Side-chain replacements in a minibinder against a fungal enzyme

The target was the putative glutathione-dependent formaldehyde-activating enzyme of Emericella nidulans.

Target sequence: MSSSLPLHPLLDNGISQGKPNFPGGKLYCHCASNKVEITLTSDVLHNHACGCSKCWKPKGSIFSVVGVVPTSALSVTANASKLAIIDKNAPIQRYACKECGVHLYGRIEVEHPFKGLDFVHVELSEGGGKEGWQGVQFAGFVSSLIGQGLDPELVPGVRERLKSLGLENYDALSPPLMDAIATWNAKRDGVVFRSSL

Starting minibinder sequence: SMEGLSPLQRLAIRTTLRVGKAAGVSEKELREAEEELIRYAREGNYDGMKAKVREFKAKAKAPRARMTASHLLLIIQILKLEYEESQ

A model of the two together, with the target as the first chain:
Amino acid sequence: MSSSLPLHPLLDNGISQGKPNFPGGKLYCHCASNKVEITLTSDVLHNHACGCSKCWKPKGSIFSVVGVVPTSALSVTANASKLAIIDKNAPIQRYACKECGVHLYGRIEVEHPFKGLDFVHVELSEGGGKEGWQGVQFAGFVSSLIGQGLDPELVPGVRERLKSLGLENYDALSPPLMDAIATWNAKRDGVVFRSSL
Amino acid sequence: SMEGLSPLQRLAIRTTLRVGKAAGVSEKELREAEEELIRYAREGNYDGMKAKVREFKAKAKAPRARMTASHLLLIIQILKLEYEESQ
Repeated sequence: MSSSLPLHPLLDNGISQGKPNFPGGKLYCHCASNKVEITLTSDVLHNHACGCSKCWKPKGSIFSVVGVVPTSALSVTANASKLAIIDKNAPIQRYACKECGVHLYGRIEVEHPFKGLDFVHVELSEGGGKEGWQGVQFAGFVSSLIGQGLDPELVPGVRERLKSLGLENYDALSPPLMDAIATWNAKRDGVVFRSSL
Repeated sequence: SMEGLSPLQRLAIRTTLRVGKAAGVSEKELREAEEELIRYAREGNYDGMKAKVREFKAKAKAPRARMTASHLLLIIQILKLEYEESQ
């Protein structure tokens, strides 16, 4: 039964390889007509599975899949009036279609290690994210699924499925990225680095 | 020498070299890459830095090394955005 648990459309049937120098493309909301359209002028970086509660996920999936682009690579190219911010007070300003609820992008514009980055879901492309977009590289926030109600007894099986797909999995972001965030925060806070504590 | 580089710049360079080492890149080529990466950081040439990471990623076979390169490309993108904002 653990193998029948839907993780995400971009995970369940294997990981797409992606294409070198993929040029980007268009992502759409799920409305039947007058879709919100965003245009990316680059491939995504850091495409990953995310178990956190804040990330949009397709119905029935336990993970979100999130790719990263610089804000300058993203424009809203149709039906922008259908977008609304989900939580104006959150560090990531997430823009969703008011009619279908799909999140088109998240944006960080406040002082933050990820300032100037947008977060997107490549499965919103017409090819379902398989037409050349970067494949999923790792999984983060896996234990966060428990706080959303996933039975804790299922989590070891989820981790084994991720591993069998060739993905490292973590309960936060990856160690190198966590180190980079901590470095950024320490610099902001005036920490003087030394070789011993 | 990494003298004068920020901690995040140093982290990015050292991590790039670790990916190269894991990919079997020779010590001579790693020393040359280090000098090149230091120059890129001082010039703000983060596209050059990303290109070196992609070169080493393409040679890496171990999943951990390839994943490390993916995280590193995001870290370098952060450096690029900071550099551009400071200009």

All structures and outcomes described here were predicted by a model, and none was measured experimentally.

The first round made R54M+S70N+H71N+E82I in the starting design, the initial parent sequence. The binder's Arg54 had grazed target Leu45, Ser70 had rested on Gln137, and Glu82 had hydrogen-bonded to Trp184. Binder His71 had hydrogen-bonded to target His46 and Ser174 while touching Phe138. When these replacements were introduced, predicted binding weakened, and they were discarded. The binder could no longer be placed reliably. Lost hydrogen bonds may have contributed, but no single replacement could be blamed.

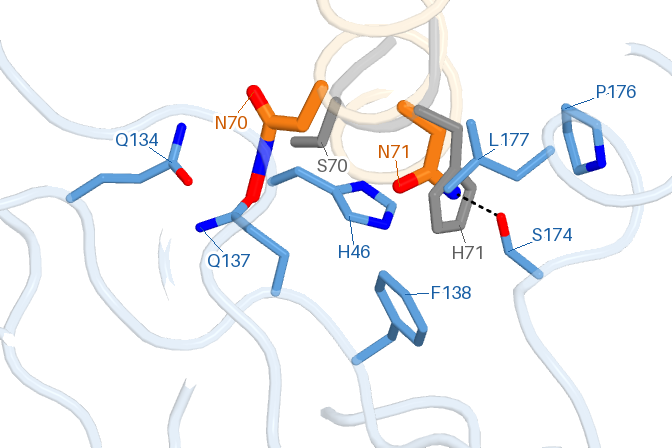
H71N and S70N near target His46, Gln137 and Ser174, with old side chains gray, new ones orange and target residues blue. Dashes in these pictures mark polar contacts in a single prediction; the discussion ignores those that don't recur across predictions.

The second round tried L11Y+R64N. Binder Leu11, in helix 1, had lain against target Ala180, and Arg64, in helix 4, had formed a salt bridge with target Glu168. Under this pair, modelled binding was about the same, and the parent sequence stayed. The tyrosine only brushed target Pro176, and the asparagine hardly reached Glu168. Several other contacts were exchanged, but the salt bridge appeared dispensable.

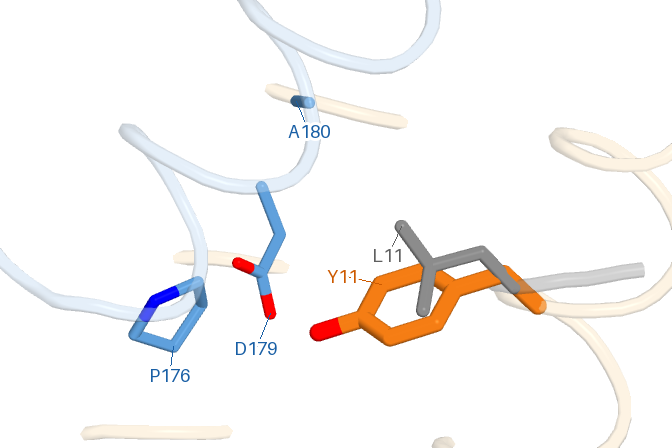
L11Y beside target Pro176, Asp179 and Ala180.

The third round assessed L8V+R64Y+L74Q+I75F. Besides the salt-bridging Arg64, it changed binder Leu8 and Ile75, both against target Ala180, and Leu74, which sat among target His46, Val68 and Leu177. The variant was predicted to underperform the parent sequence and was dropped. Its placement was uncertain. Burying a polar glutamine in a largely nonpolar site was one plausible cost.

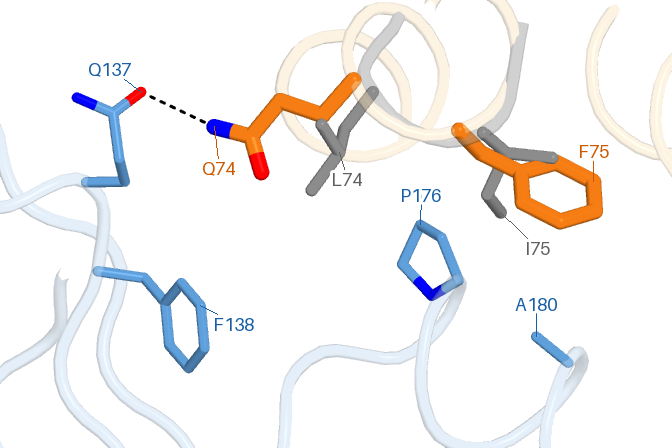
L74Q and I75F near target Phe138, Pro176 and Ala180, with the old binder superimposed on the new pose.

In the fourth round, P7A+L73V altered binder Pro7, which leaned on target Phe193, and Leu73, which skimmed target Leu45. With both introduced, computed binding was essentially unchanged, and the parent sequence was retained. The smaller side chains kept those contacts, which may explain the tolerance, although contacts with target Val68 and Pro70 lapsed elsewhere.

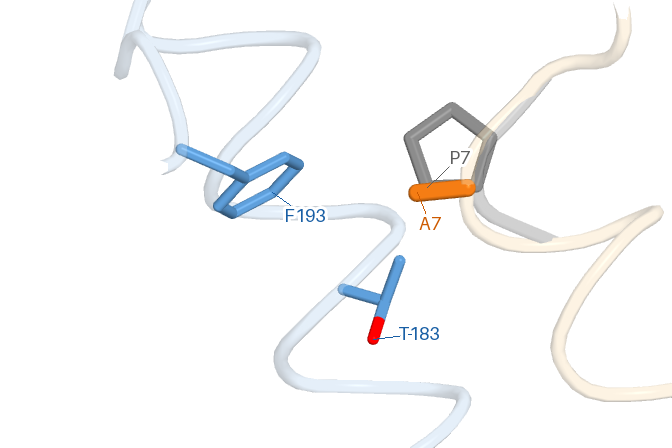
P7A beside target Thr183 and Phe193.

The fifth round combined S6E+L11N+H71M+L74V. The binder's loop residue Ser6 had lightly touched target Lys187, Leu11 had met Ala180, and His71 and Leu74 had both adjoined target His46. Under these replacements, predicted binding was worse, and they were set aside. No dependable pose emerged. Methionine could not have reproduced the histidine's hydrogen bonds, and valine may have underfilled the leucine's site, but neither effect was isolated.

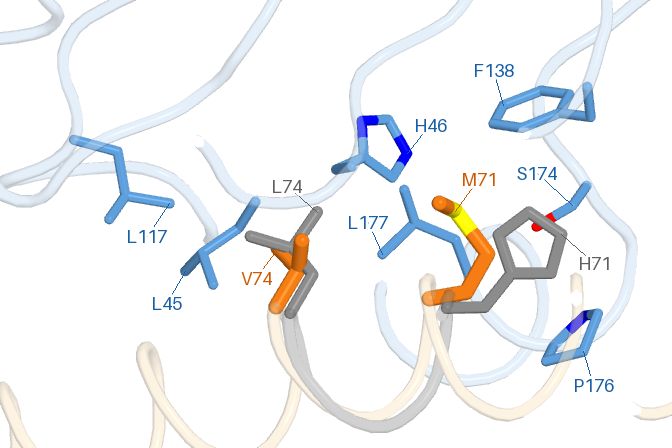
H71M and L74V among target His46, Phe138, Ser174 and Leu177.

The sixth round assessed L11K+R64K, again changing the binder's partners for target Ala180 and Glu168. The variant was predicted to perform like the parent sequence, which stayed. Binder Lys11 just reached target Asp179, and Lys64 found no lasting partner. Helix 1 lost some packing, while binder Ile75 gained target Pro176, perhaps in compensation.

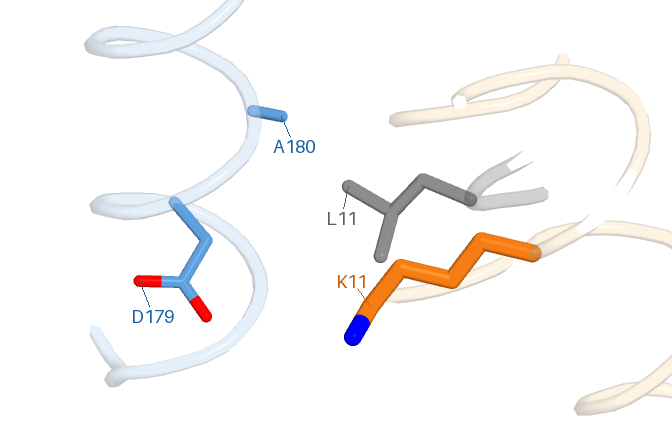
L11K beside target Asp179 and Ala180.

The seventh round made L11F alone, at the leucine facing target Ala180. When it entered the parent sequence, expected binding scarcely changed, and it was not adopted. The new ring lay on target Pro176, apparently trading one nonpolar contact for another of similar worth.

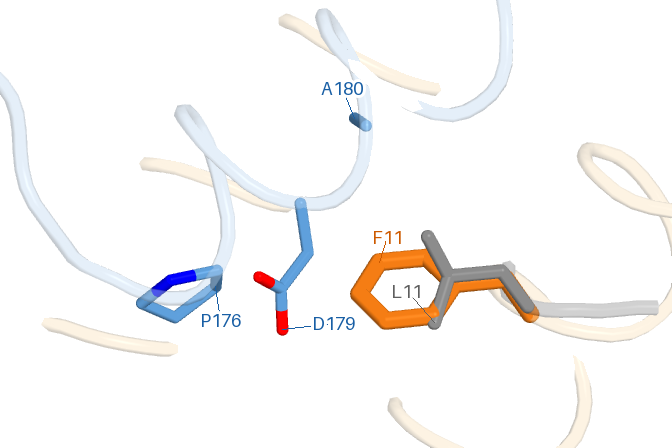
L11F near target Pro176, Asp179 and Ala180.

The eighth round tried S6T+L11F+K50M+E85R. Binder Ser6 had grazed target Lys187, Leu11 had met Ala180, Lys50 had lacked a consistent partner, and Glu85 had formed a salt bridge with target Lys115. Under this set, predicted binding was better, and the variant became the parent sequence. Binder Thr6 still grazed Lys187, Phe11 covered Pro176, and Met50 made no stable contact. Binder Arg85 lay along target Lys115 and hydrogen-bonded to its backbone. Since L11F alone had been neutral, the gain probably required at least one other replacement, though the contacts did not show which.

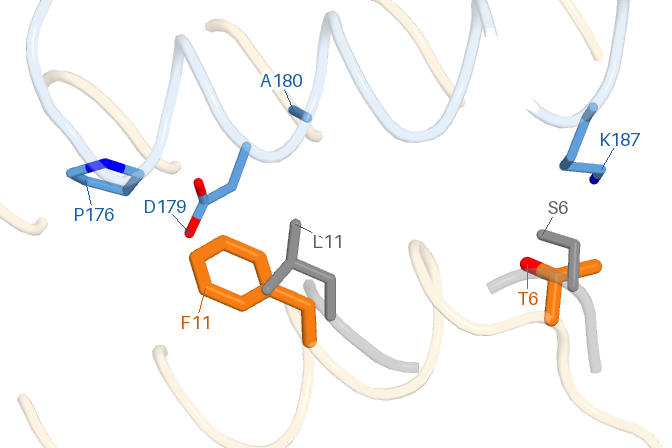
L11F and S6T near target Pro176, Ala180 and Lys187.

The ninth round assessed L73G+Q77Y. Binder Leu73 had skimmed target Leu45, while Gln77 had rested against target Leu45 and Pro70. The variant was predicted to fall far below the parent sequence and was rejected. It had no reliable placement. Glycine may have destabilized helix 4, or tyrosine may have fitted poorly.

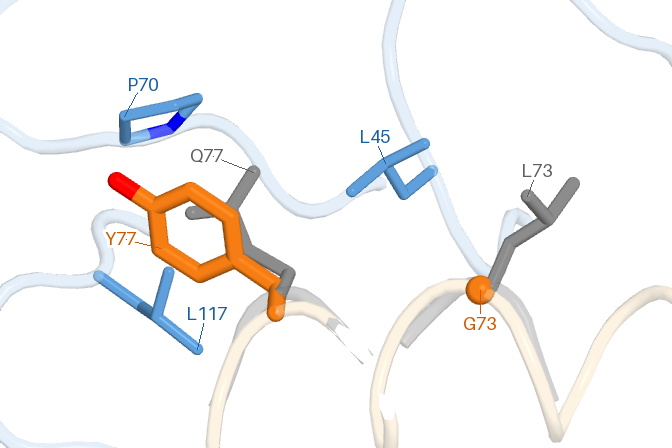
Q77Y and L73G beside target Leu45, Pro70 and Leu117.

The tenth round made R54W+Q77W, changing the same glutamine and binder Arg54, at the edge of target Leu45. When the tryptophans were introduced, modelled binding improved, and both were carried forward. Binder Trp54 pressed on target Leu45, while Trp77 covered target Gly116 and Leu117 and hydrogen-bonded to the backbone of Lys115. The binder shifted, reaching target Gln17 and Gly18 but giving up packing on Phe193, a hydrogen bond to Gln137 and the Glu168 salt bridge. Greater nonpolar burial may have helped, though neither ring could be credited alone.

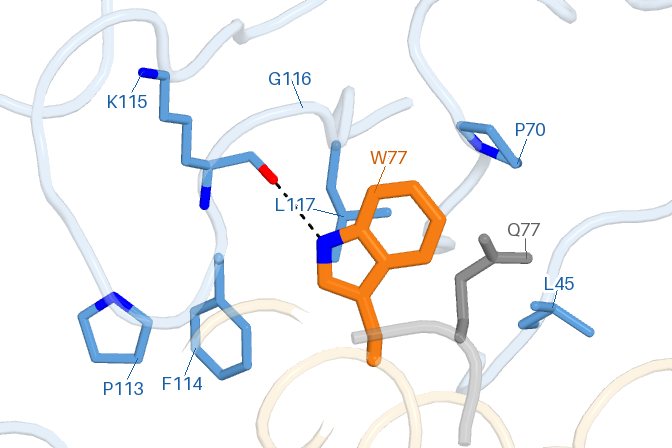
Q77W near target Leu45, Pro70, Lys115, Gly116 and Leu117.

The eleventh round tried H71S. Binder His71 at this stage touched target His46 and Pro176 and hydrogen-bonded to Ser174. Under H71S, predicted binding was better, and the replacement was kept. Serine preserved the hydrogen bond and the Pro176 contact. The pose moved again, recovering target Phe193 and the Gln137 hydrogen bond and bringing binder Phe11 onto Asp179, while binder Trp54 left Leu45 and contacts with target Gln17 were lost. The smaller polar group probably let the helix settle differently without sacrificing its bond to Ser174.

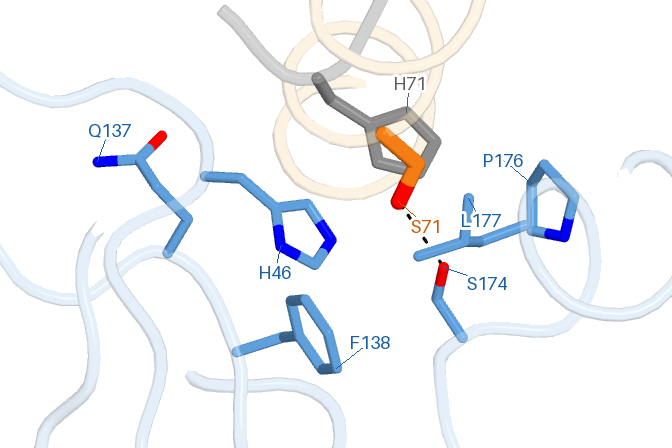
H71S among target His46, Phe138, Ser174 and Pro176.

The twelfth round assessed L8E+W77M. Binder Leu8 had contacted target Ala180, and Trp77 had come to lie on target Leu45, Pro70 and Leu117. The variant was predicted to outperform the parent sequence and succeeded it. Binder Glu8 lay against target Thr183 and formed a salt bridge with Lys187, while Met77 retained Leu45 and Pro70. Binder Met50 and Leu74 gained target Leu45 and Leu117, respectively, although some contacts lapsed, including the hydrogen bond to target Trp184. Charge pairing, a more adaptable nonpolar side chain, or both could have accounted for the gain.

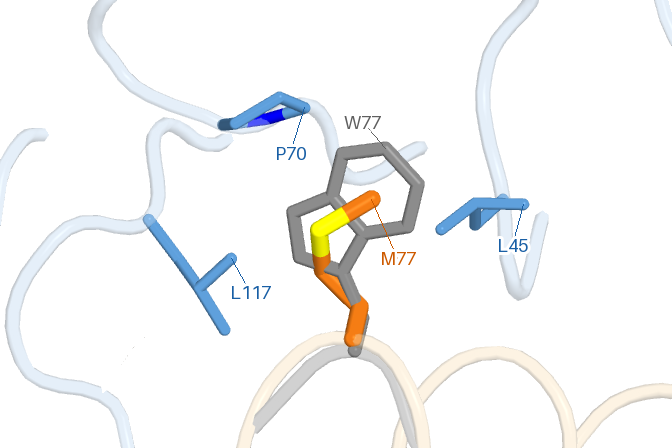
W77M beside target Leu45, Pro70 and Leu117.

The thirteenth round made R64K+M67S. Binder Arg64 had paired with target Glu168, and Met67 had spanned target Phe138, Tyr170, Ser174, Pro175 and Pro176. When both were replaced, computed binding was essentially unchanged, and the parent sequence stood. The lysine touched Glu168 without a salt bridge, and the serine touched Glu168 and hydrogen-bonded to Tyr170. That bond, with a restored one from binder Glu82 to target Trp184, may have offset the lost packing.

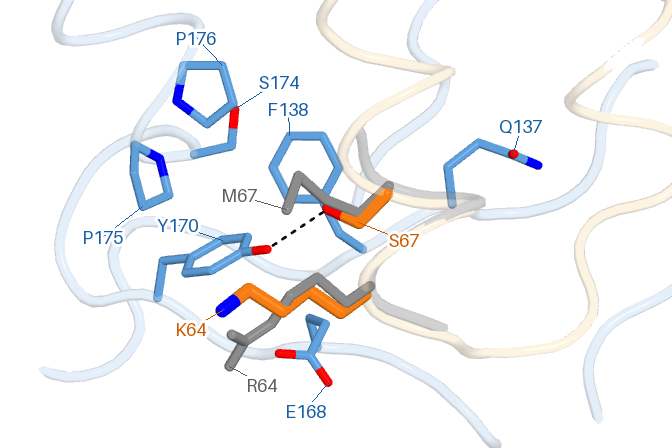
M67S and R64K near target Phe138, Glu168 and Tyr170.

The fourteenth round tried M67V+S71I, changing the same broadly packed methionine and the serine bonded to target Ser174. Under this pair, predicted binding was worse, and neither was kept. Valine reached only target Phe138, and isoleucine touched Ser174 and Pro176 without a hydrogen bond. Binder Ser70 gained a bond to target Gln137, but Arg64 lost Glu168. The missing hydroxyl at binder position 71 was a plausible cost, as was shortening position 67 without a compensating polar contact.

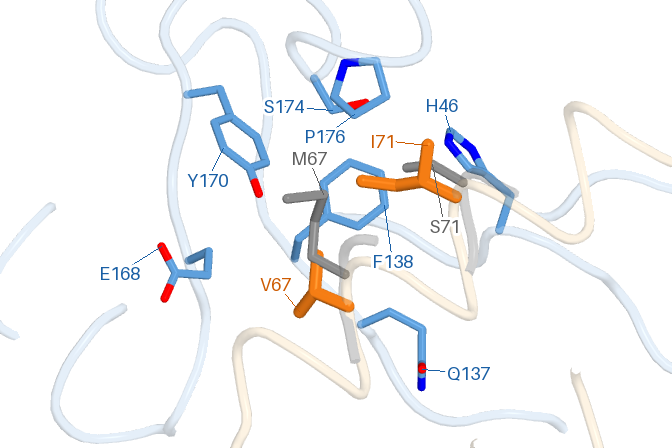
M67V and S71I near target Phe138, Ser174 and Pro176.

The fifteenth round assessed R64K alone, at the arginine paired with target Glu168. The binder was expected to perform like the parent sequence, which was retained. Lysine stayed against Glu168 without the salt bridge, again suggesting that this charge pair contributed little.

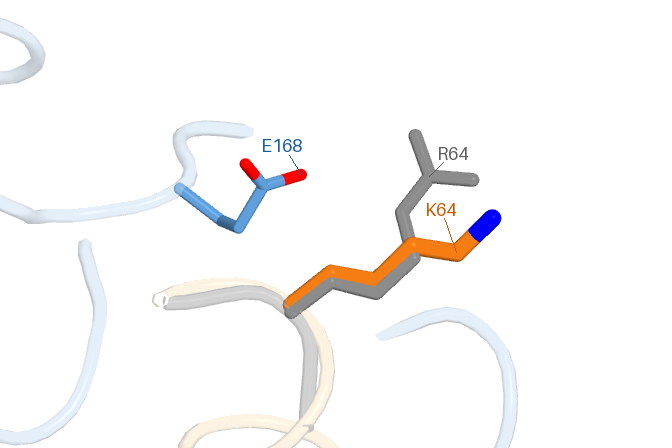
R64K beside target Glu168.

The best design was the one from the twelfth round, predicted to bind far better than the start. It carried S6T+L8E+L11F+K50M+R54W+H71S+Q77M+E85R.

Final sequence: SMEGLTPEQRFAIRTTLRVGKAAGVSEKELREAEEELIRYAREGNYDGMMAKVWEFKAKAKAPRARMTASSLLLIIMILKLEYERSQ

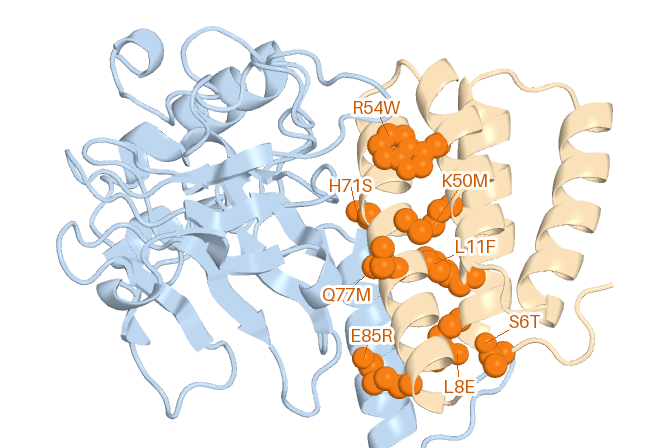
The final complex, with the target pale blue, the binder pale orange and side chains that differ from the start as orange spheres.

Overall, the predictions favored an interface carried by binder helix 4. Its nonpolar face placed Leu74 among target His46, Val68, Leu117 and Leu177, Ile75 on Pro176, Leu177 and Ala180, and Met77 on Leu45 and Pro70. Binder Ile78 and Leu81, never varied, extended this face over target Phe114, Gly116 and Leu117. The clearest preference was for a small hydrogen-bonding side chain at binder position 71, facing target Ser174.

Around that core, the favored binder had glutamate at position 8 opposite target Lys187, methionine at 50 against Leu45, and arginine at 85 along Lys115 despite their like charges, though each arrived with other replacements. Binder positions 7, 11 and 64 were tolerant, and position 67 accepted either broad methionine packing or a serine hydrogen bond. The predictions disfavored combinations containing a nonpolar residue or asparagine at 71, a polar or shorter residue at 74, or glycine at 73 together with tyrosine at 77.